# A nanobody interface with a YbaB/EbfC family DNA-binding protein

Target, a bacterial YbaB/EbfC family DNA-binding protein: MKMFGNLKQIMEAKAKIDKMQKELKNTRIEESGMDGKIKVIVNGTGEVIDIKLSEEIFKVQDIKKIEKTIVNLINSAQKKAQQQSLQKMQELLKDLPPEVRKQLGI

Starting nanobody, numbered sequentially: EVQLVESGGGVVQPGGSLRLSCVASRIGFQYQIMAWYRQTPGNQRDWLATIIPQMPPNYADSVKGRFTVSRDNAKNTVYLQMNSLRPEDTALYYCRDALYDYWGQGTLVTVSS

Predicted complex (target, then binder):
């Protein structure tokens, strides 16, 4: 009785976690810099999806500044992706009993 | 790519203690969900403990009271303090980023009489 009730909760929670983890690849986080001349897009796993440069970037004659900006935008976007993904996991877990969490290894 | 590097394994007598470390090599460590596992040859990896930011740690029954997980965000490091070690704790110990499913290479712990 208790074991079967927990099994249902475990299976439902695992399915939600698996779905959330798979959907992270479909999430998009964008950071922009140099007044929109540089945009970086990452997904929820922190993979860099795209770097977009406006044509006005060619007016910026400092390549090192462009490179540094791209690095900073990537780091910022990946940090946002991590934070958002943590928040989603915390929401899924906040109402789960400790015994269910043990069975999920969380 | 995320790199996780475990260290602190070694040979210890029964009843002894070891502290394992797992260093993460990416920014945003304060948001990572970190877990410890162990594996013996021919077996699946066994979950031991998970530490989630701003939530109490969770432990497998086999290690609760003997093992303690903690984190140091300034050093990007998760620790596993292992006390009262037993021969059955002999295993390859892994840390894992549980949210993104990245694994370290492992550190070997041998508890020998």
């Amino acid at each position: 009785m208790k074991m079967f009730g927990n099994l249902k909760q475990i299976m439902e929670a695992k399915a939600k976690i698996d779905k959330m983890q798979k959907e992270l690849k479909n999430t998009r986080i964008e950071e922009s810099g140099m007044d929109g001349k540089i945009k970086v897009i990452v997904n929820g796993t922190g993979e860099v999806i795209d770097i977009k440069l406006s044509e006005e970037i060619f007016k910026v004659q400092d390549i090192k500044k462009i490179e540094k900006t791209i690095v900073n935008l990537i780091n910022s976007a990946q940090k946002k992706a991590q934070q958002q993904s943590l928040q989603k996991m915390q929401e899924l877990l906040k109402d789960l009993p400790p015994e269910v969490r043990k069975q999920l290894g969380i | 790519e995320v790199q996780l590097v475990e260290s602190g394994g070694g040979v210890v007598q029964p009843g002894g203690s070891l502290r394992l470390s797992c260093v993460a090599s990416r920014i945003g460590f304060q948001y990572q969900i970190m877990a410890w596992y162990r594996q013996t040859p021919g077996n699946q990896r066994d979950w031991l403990a998970t530490i989630i930011p701003q939530m109490p740690p969770n432990y497998a029954d086999s290690v609760k009271g003997r093992f303690t997980v903690s984190r140091d965000n300034a050093k990007n490091t998760v620790y596993l303090q292992m006390n009262s070690l037993r021969p059955e704790d002999t295993a390859l110990y892994y840390c894992r980023d549980a949210l993104y499913d990245y694994w370290g290479q492992g550190t070997l712990v041998t508890v020998s009489s």

All structures and effects on binding described here were computed, not measured.

## CDR3 and the neighboring loops

Design 1 made the binder changes F29V, I52L and Y100T. F29 and I52 only grazed the target, whereas Y100 lay against target L24, T45, Q82 and S85, hydrogen-bonding to S85 and the G44 backbone. Modeling suggested far looser binding than for the starting nanobody, which remained the incumbent. No reliable pose emerged. Losing the tyrosine was a plausible cause, although it was not tested alone.

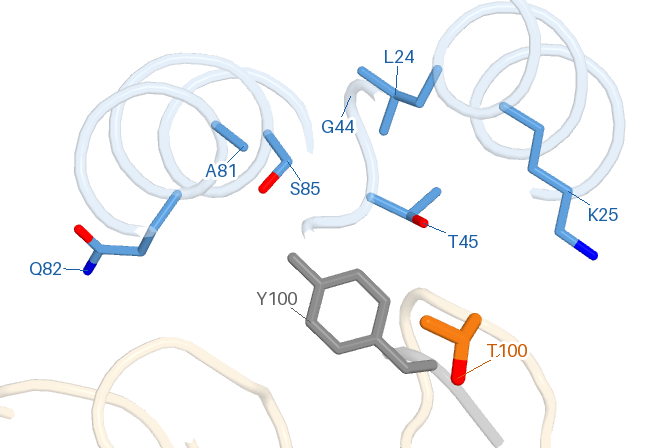
Y100T near target L24, G44, T45 and S85, with the old side chain gray, the new one orange and the target's residues blue. Here and below, any dashes link polar atoms that lie close in one sampled model; the text goes by what most predictions agree on, which may be fewer bonds.

Design 2 paired Y100S with L99T, replacing a leucine that touched target S85 and M89 and hydrogen-bonded through its backbone to Q21. For predicted binding, the pair was highly detrimental. The binder could not be placed with confidence, perhaps because small polar side chains left a largely hydrophobic patch uncovered.

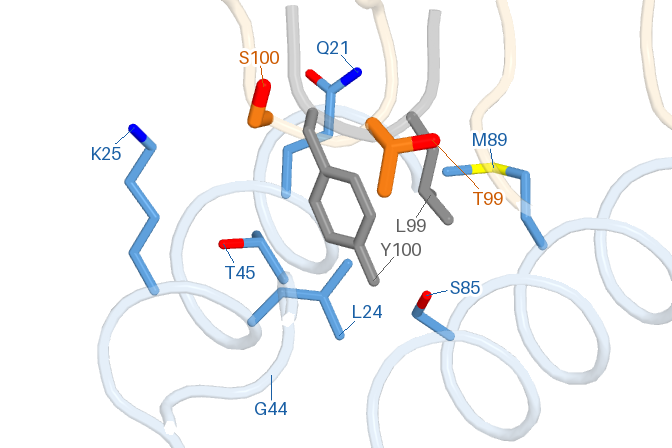
L99T and Y100S near target Q21, L24, S85 and M89.

Design 3 changed the same leucine alone, with L99M. The predicted interaction was stronger, and this became the incumbent. M99 kept leucine's contacts and added target M20 and L24. Its longer, flexible side chain probably reached these hydrophobic residues more readily.

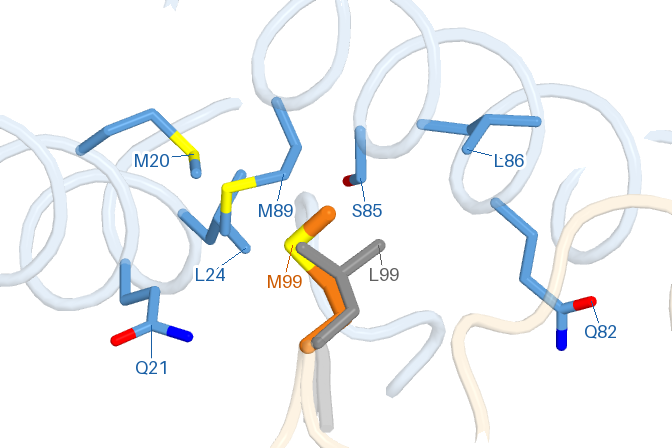
L99M among target M20, L24, S85 and M89.

Design 4 combined M99V with I52W and N58Q, at positions that had only skimmed target residues such as R101 and I106. The computed effect was unfavorable. V99 lost target M20 and L24, as might be expected of a shorter side chain. W52 settled against target Q90, L93 and I106, and Q58 remained marginal, while binder P53 lost its backbone hydrogen bond to target Q90. Either loss could have mattered.

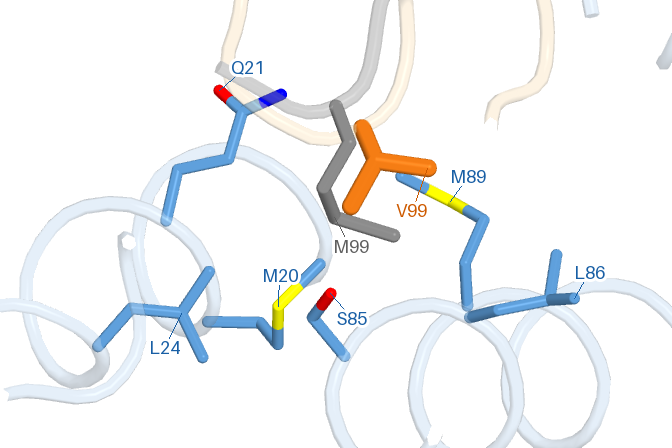
M99V near target M20, L24, S85 and M89.

## CDR1 and CDR2 around target L86

Design 5 introduced Y31K, I33H and I52L. Y31 had covered target K79, Q82, Q83 and L86, and I33 had touched target L86 and M89. The changes seemed to hurt predicted binding badly. K31 made no lasting contact, H33 met target M89 and I106, and L52 met target L86 and Q90. Contacts also shifted along CDR1, suggesting that the original side chains helped seat that loop.

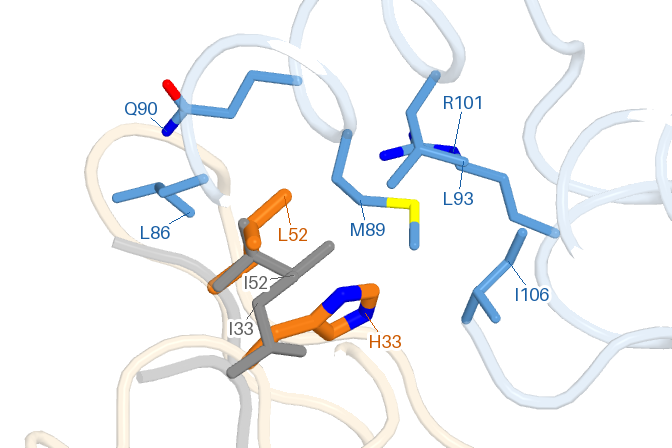
I33H and I52L near target L86, M89, Q90 and I106.

Design 6 tested I52R alone, where isoleucine had brushed target L86, Q90, L93, R101 and I106. Modeled binding was worse. R52 sat close to target R101, and binder I27 and W47 lost hydrogen bonds, although others formed elsewhere. Repulsion between the positive charges was a likely cause.

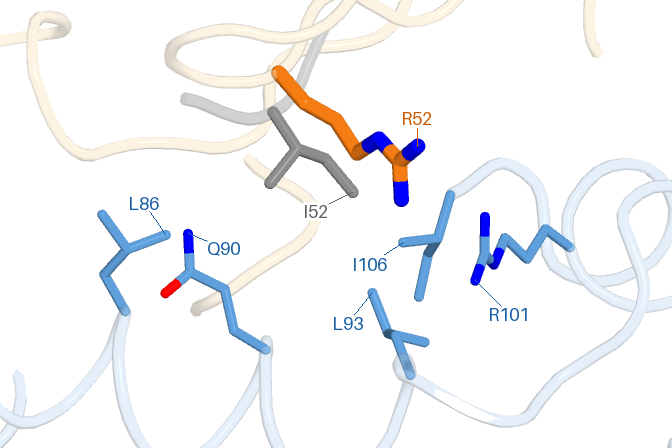
I52R near target L93, R101 and I106.

Design 7 carried P53F and Y102H. P53 had rested on target L86 and hydrogen-bonded through its backbone to Q90, while binder Y102 had no persistent contact. The prediction pointed to much looser binding, with no dependable pose. Replacing a rigid proline with a bulky aromatic may have distorted CDR2, but Y102H could also have contributed.

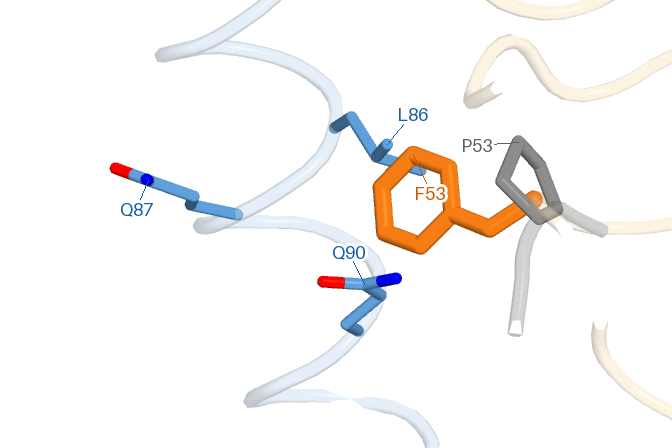
P53F, overlaid on the earlier design's pose, near target L86, Q87 and Q90.

Design 8 made Y31L and I33L at the positions flanking target L86, plus M55S, where methionine had grazed target Q90, L93 and R101. The set was detrimental to predicted binding. L31 and S55 held no steady contacts, and L33 retained only target M89. Neighboring CDR1 residues picked up contacts, apparently too little to replace the tyrosine's broad coverage.

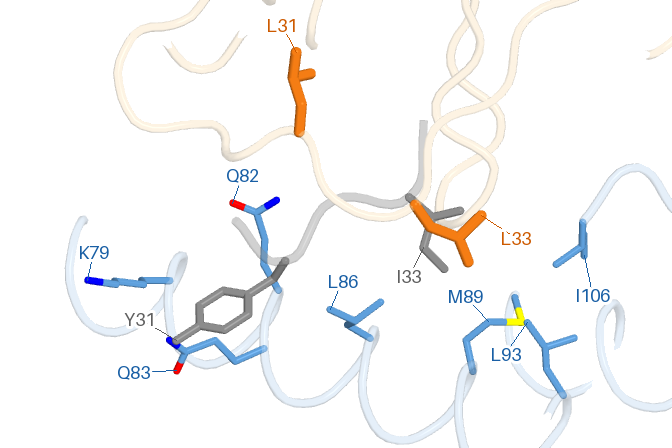
Y31L and I33L near target K79, Q82, L86 and M89.

Design 9 trimmed the lightly engaged isoleucine with I52A alone. Relative to the incumbent, the modeled interaction was far weaker. A52 lost touch with the target, binder P53 lost its hydrogen bond, and M99 traded target M20 and M89 for L86. Despite its faint contacts, isoleucine may have had the shape needed to support its neighbors.

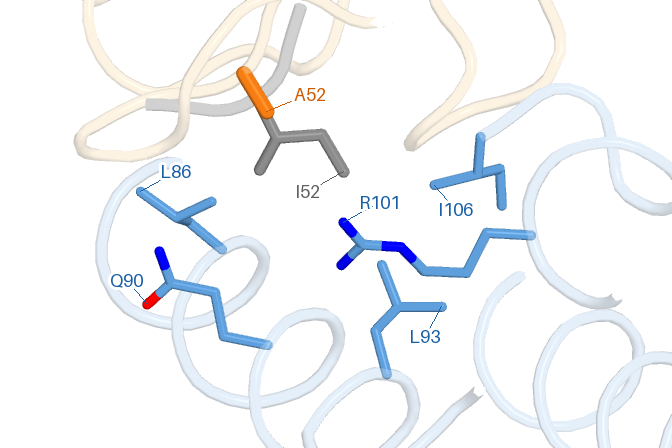
I52A near target L86, Q90, L93 and I106.

## The tyrosines and the interface rim

Design 10 combined I27L and Y100D. I27 had touched target N75 and K79, with a backbone hydrogen bond to Q82, while Y100 filled the site by target L24, T45 and S85. The predicted effect was strongly unfavorable, and the pose became uncertain. A short, charged aspartate probably suited that site poorly, though its effect was not isolated.

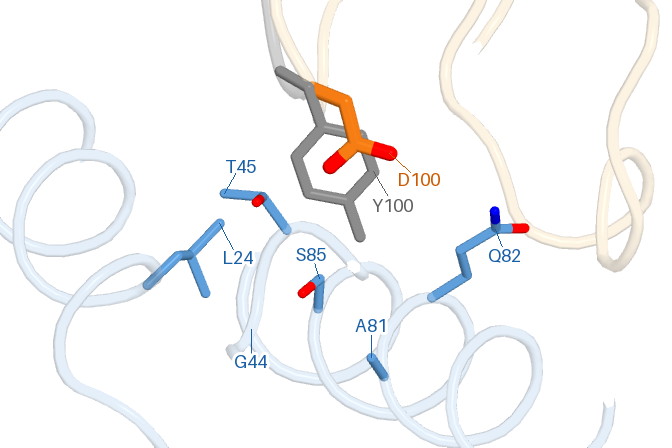
Y100D, overlaid on the earlier design's pose, near target L24, T45 and S85.

Design 11 made Y31F, on the ring spanning target K79 to L86, and P56L, at a proline just within reach of target R101. The pair appeared to hurt modeled binding greatly. Both new residues kept the old contacts, and only binder M99's contact with target M20 disappeared. The contacts did not explain so large a drop.

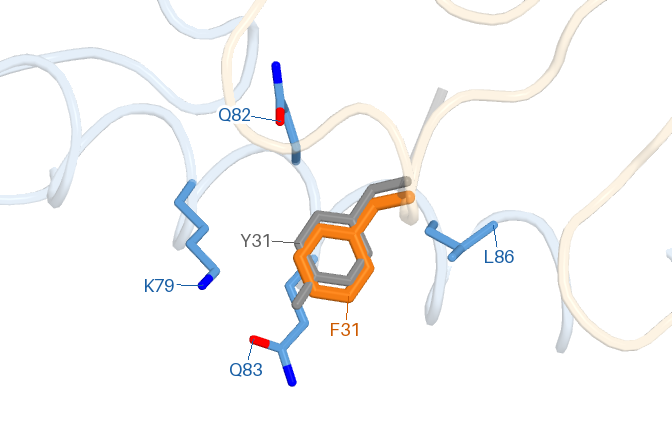
Y31F against target K79, Q82, Q83 and L86.

Design 12 introduced Q30E, Q54G and D101N. Q30 had grazed target K79, Q54 had grazed target Q90, and D101 had no stable contact. Predicted binding was better, and all three changes joined M99 in the incumbent. E30 formed a salt bridge with target K79, while G54 and N101 gained nothing. That charge pairing was the most plausible explanation, although no design separated the changes.

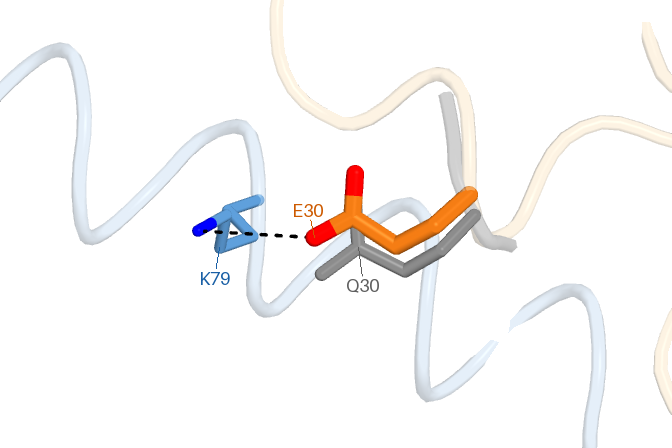
Q30E beside target K79.

Design 13 carried N58L and A98P. N58 had skimmed target P98, R101, K102 and I106, and binder A98 had a backbone hydrogen bond to target Q21. The modeled complex suggested tighter binding, making this the incumbent. L58 lay against target R101 and K102, presumably along their hydrocarbon stems. Binder P98 kept the hydrogen bond and added target I106. Together, the new packing apparently outweighed the loss of Y100's bond to target G44.

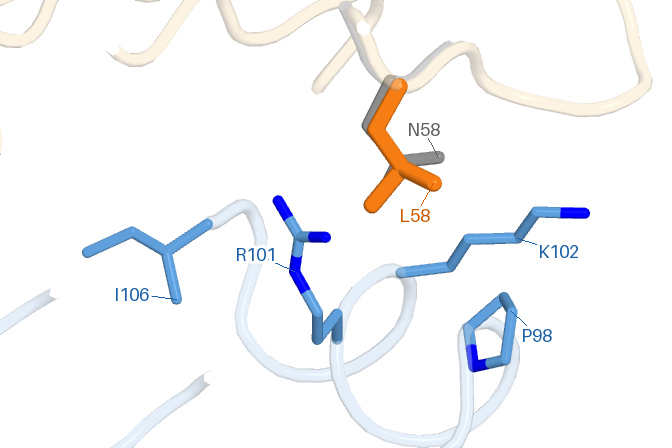
N58L near target P98, R101, K102 and I106.

## From target N75 to the C-terminal tail

Design 14 made R26V, I27S and G54R. R26 had hydrogen-bonded to target Q82 and the T45 backbone, I27 had touched target N75 and K79, and G54 had brushed target Q90. The combination was very detrimental to predicted binding. V26 lost the hydrogen bonds, S27 kept only target N75, and R54 gained nothing. Weaker anchoring of CDR1 was the likely cost.

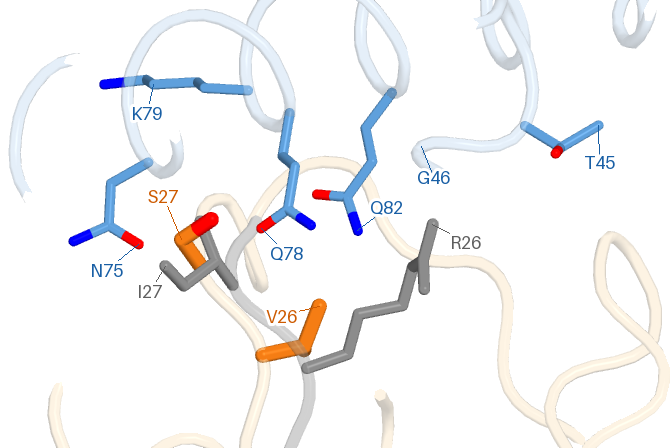
R26V and I27S near target T45, N75, K79 and Q82.

Design 15 combined Y31L and I33G, both at positions touching target L86, with T50R. T50 had hydrogen-bonded to the target's G105 backbone and touched I106. The computed interaction was much weaker than the incumbent's. L31 lost target K79, G33 made no lasting contact, and R50 kept target I106 without the hydrogen bond. CDR3 also lost contacts, so the damage was probably shared.

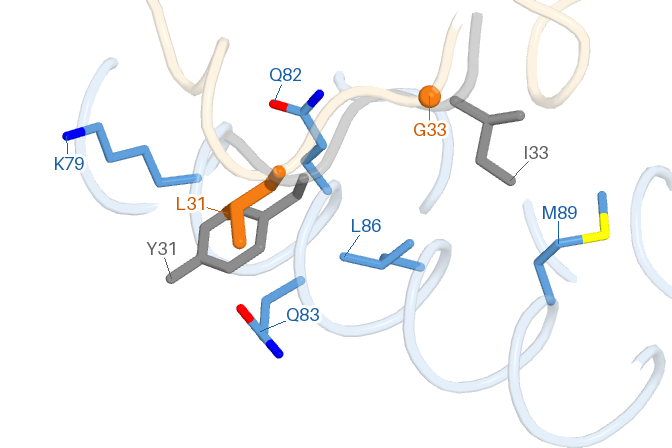
Y31L and I33G near target K79, Q83, L86 and M89.

Design 16 paired I33P, over target L86 and M89, with the reversions P98A and M99L, at residues touching target I106 and the M20 patch, respectively. The predicted effect was unfavorable. P33 and L99 preserved their predecessors' contacts, so leucine could also reach target M20 and L24 here. A98 lost target I106. That loss, or strain from proline at 33, may have been responsible.

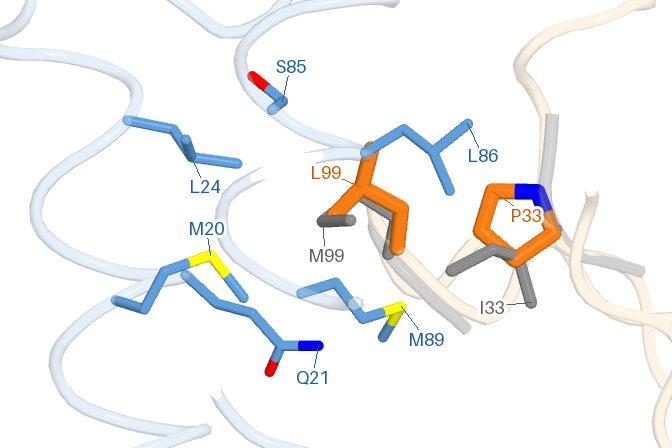
I33P and M99L near target M20, L24, L86 and M89.

Design 17 made T50S, by target G105 and I106, and I52F, at the isoleucine skimming target L86 and L93. Under these changes, expected binding was worse. S50 kept threonine's contacts, and F52 pressed against target L86, M89, Q90, L93 and I106. However, binder P53's hydrogen bond and M55's packing with target Q90 disappeared, and M99 lost target L24. The larger ring may have displaced its neighbors.

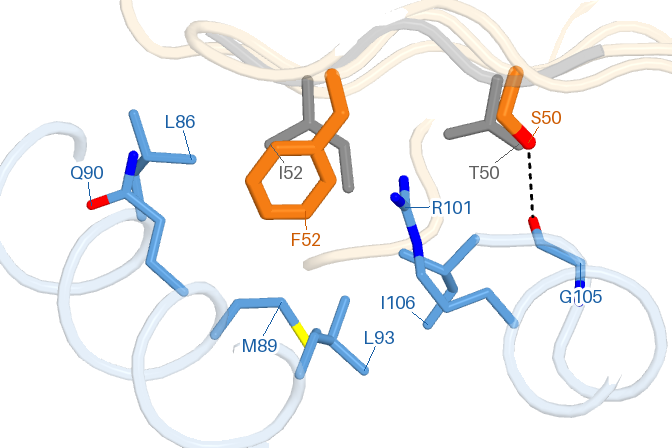
T50S and I52F near target L86, Q90, G105 and I106.

## The whole interface

Design 13 was the best overall, carrying Q30E, Q54G, N58L, A98P, L99M and D101N. Its modeled interface was confident, and its predicted binding was far better than the starting nanobody's.

Final sequence: EVQLVESGGGVVQPGGSLRLSCVASRIGFEYQIMAWYRQTPGNQRDWLATIIPGMPPLYADSVKGRFTVSRDNAKNTVYLQMNSLRPEDTALYYCRDPMYNYWGQGTLVTVSS

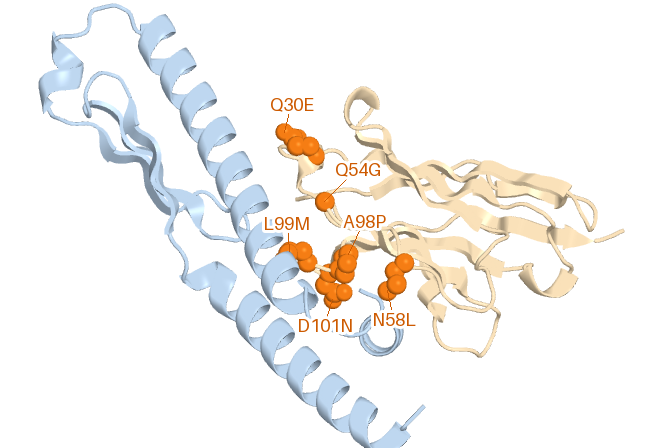
The final complex, with the target pale blue, the binder pale orange and side chains that differ from the start as orange spheres.

The predictions favored a CDR3 with methionine at 99 against target M20, L24 and M89, and tyrosine at 100 supplying both packing and hydrogen bonds. Along the target helix around L86, they favored keeping binder Y31, I33, P53 and the medium-sized, hydrophobic I52. Polar anchors surrounded this core: binder R26 bonded to target T45 and Q82, binder W47 and T50 to target G105, and binder D61 to target K102. An acidic residue at 30, leucine at 58 and proline at 98 were favored too, though only within combined changes.

The clearest things to avoid were alanine or arginine at binder position 52. Designs with aromatics there, small polar residues at 100, shorter side chains at 99 or replacements for Y31 also had poorer predicted binding, always alongside other changes.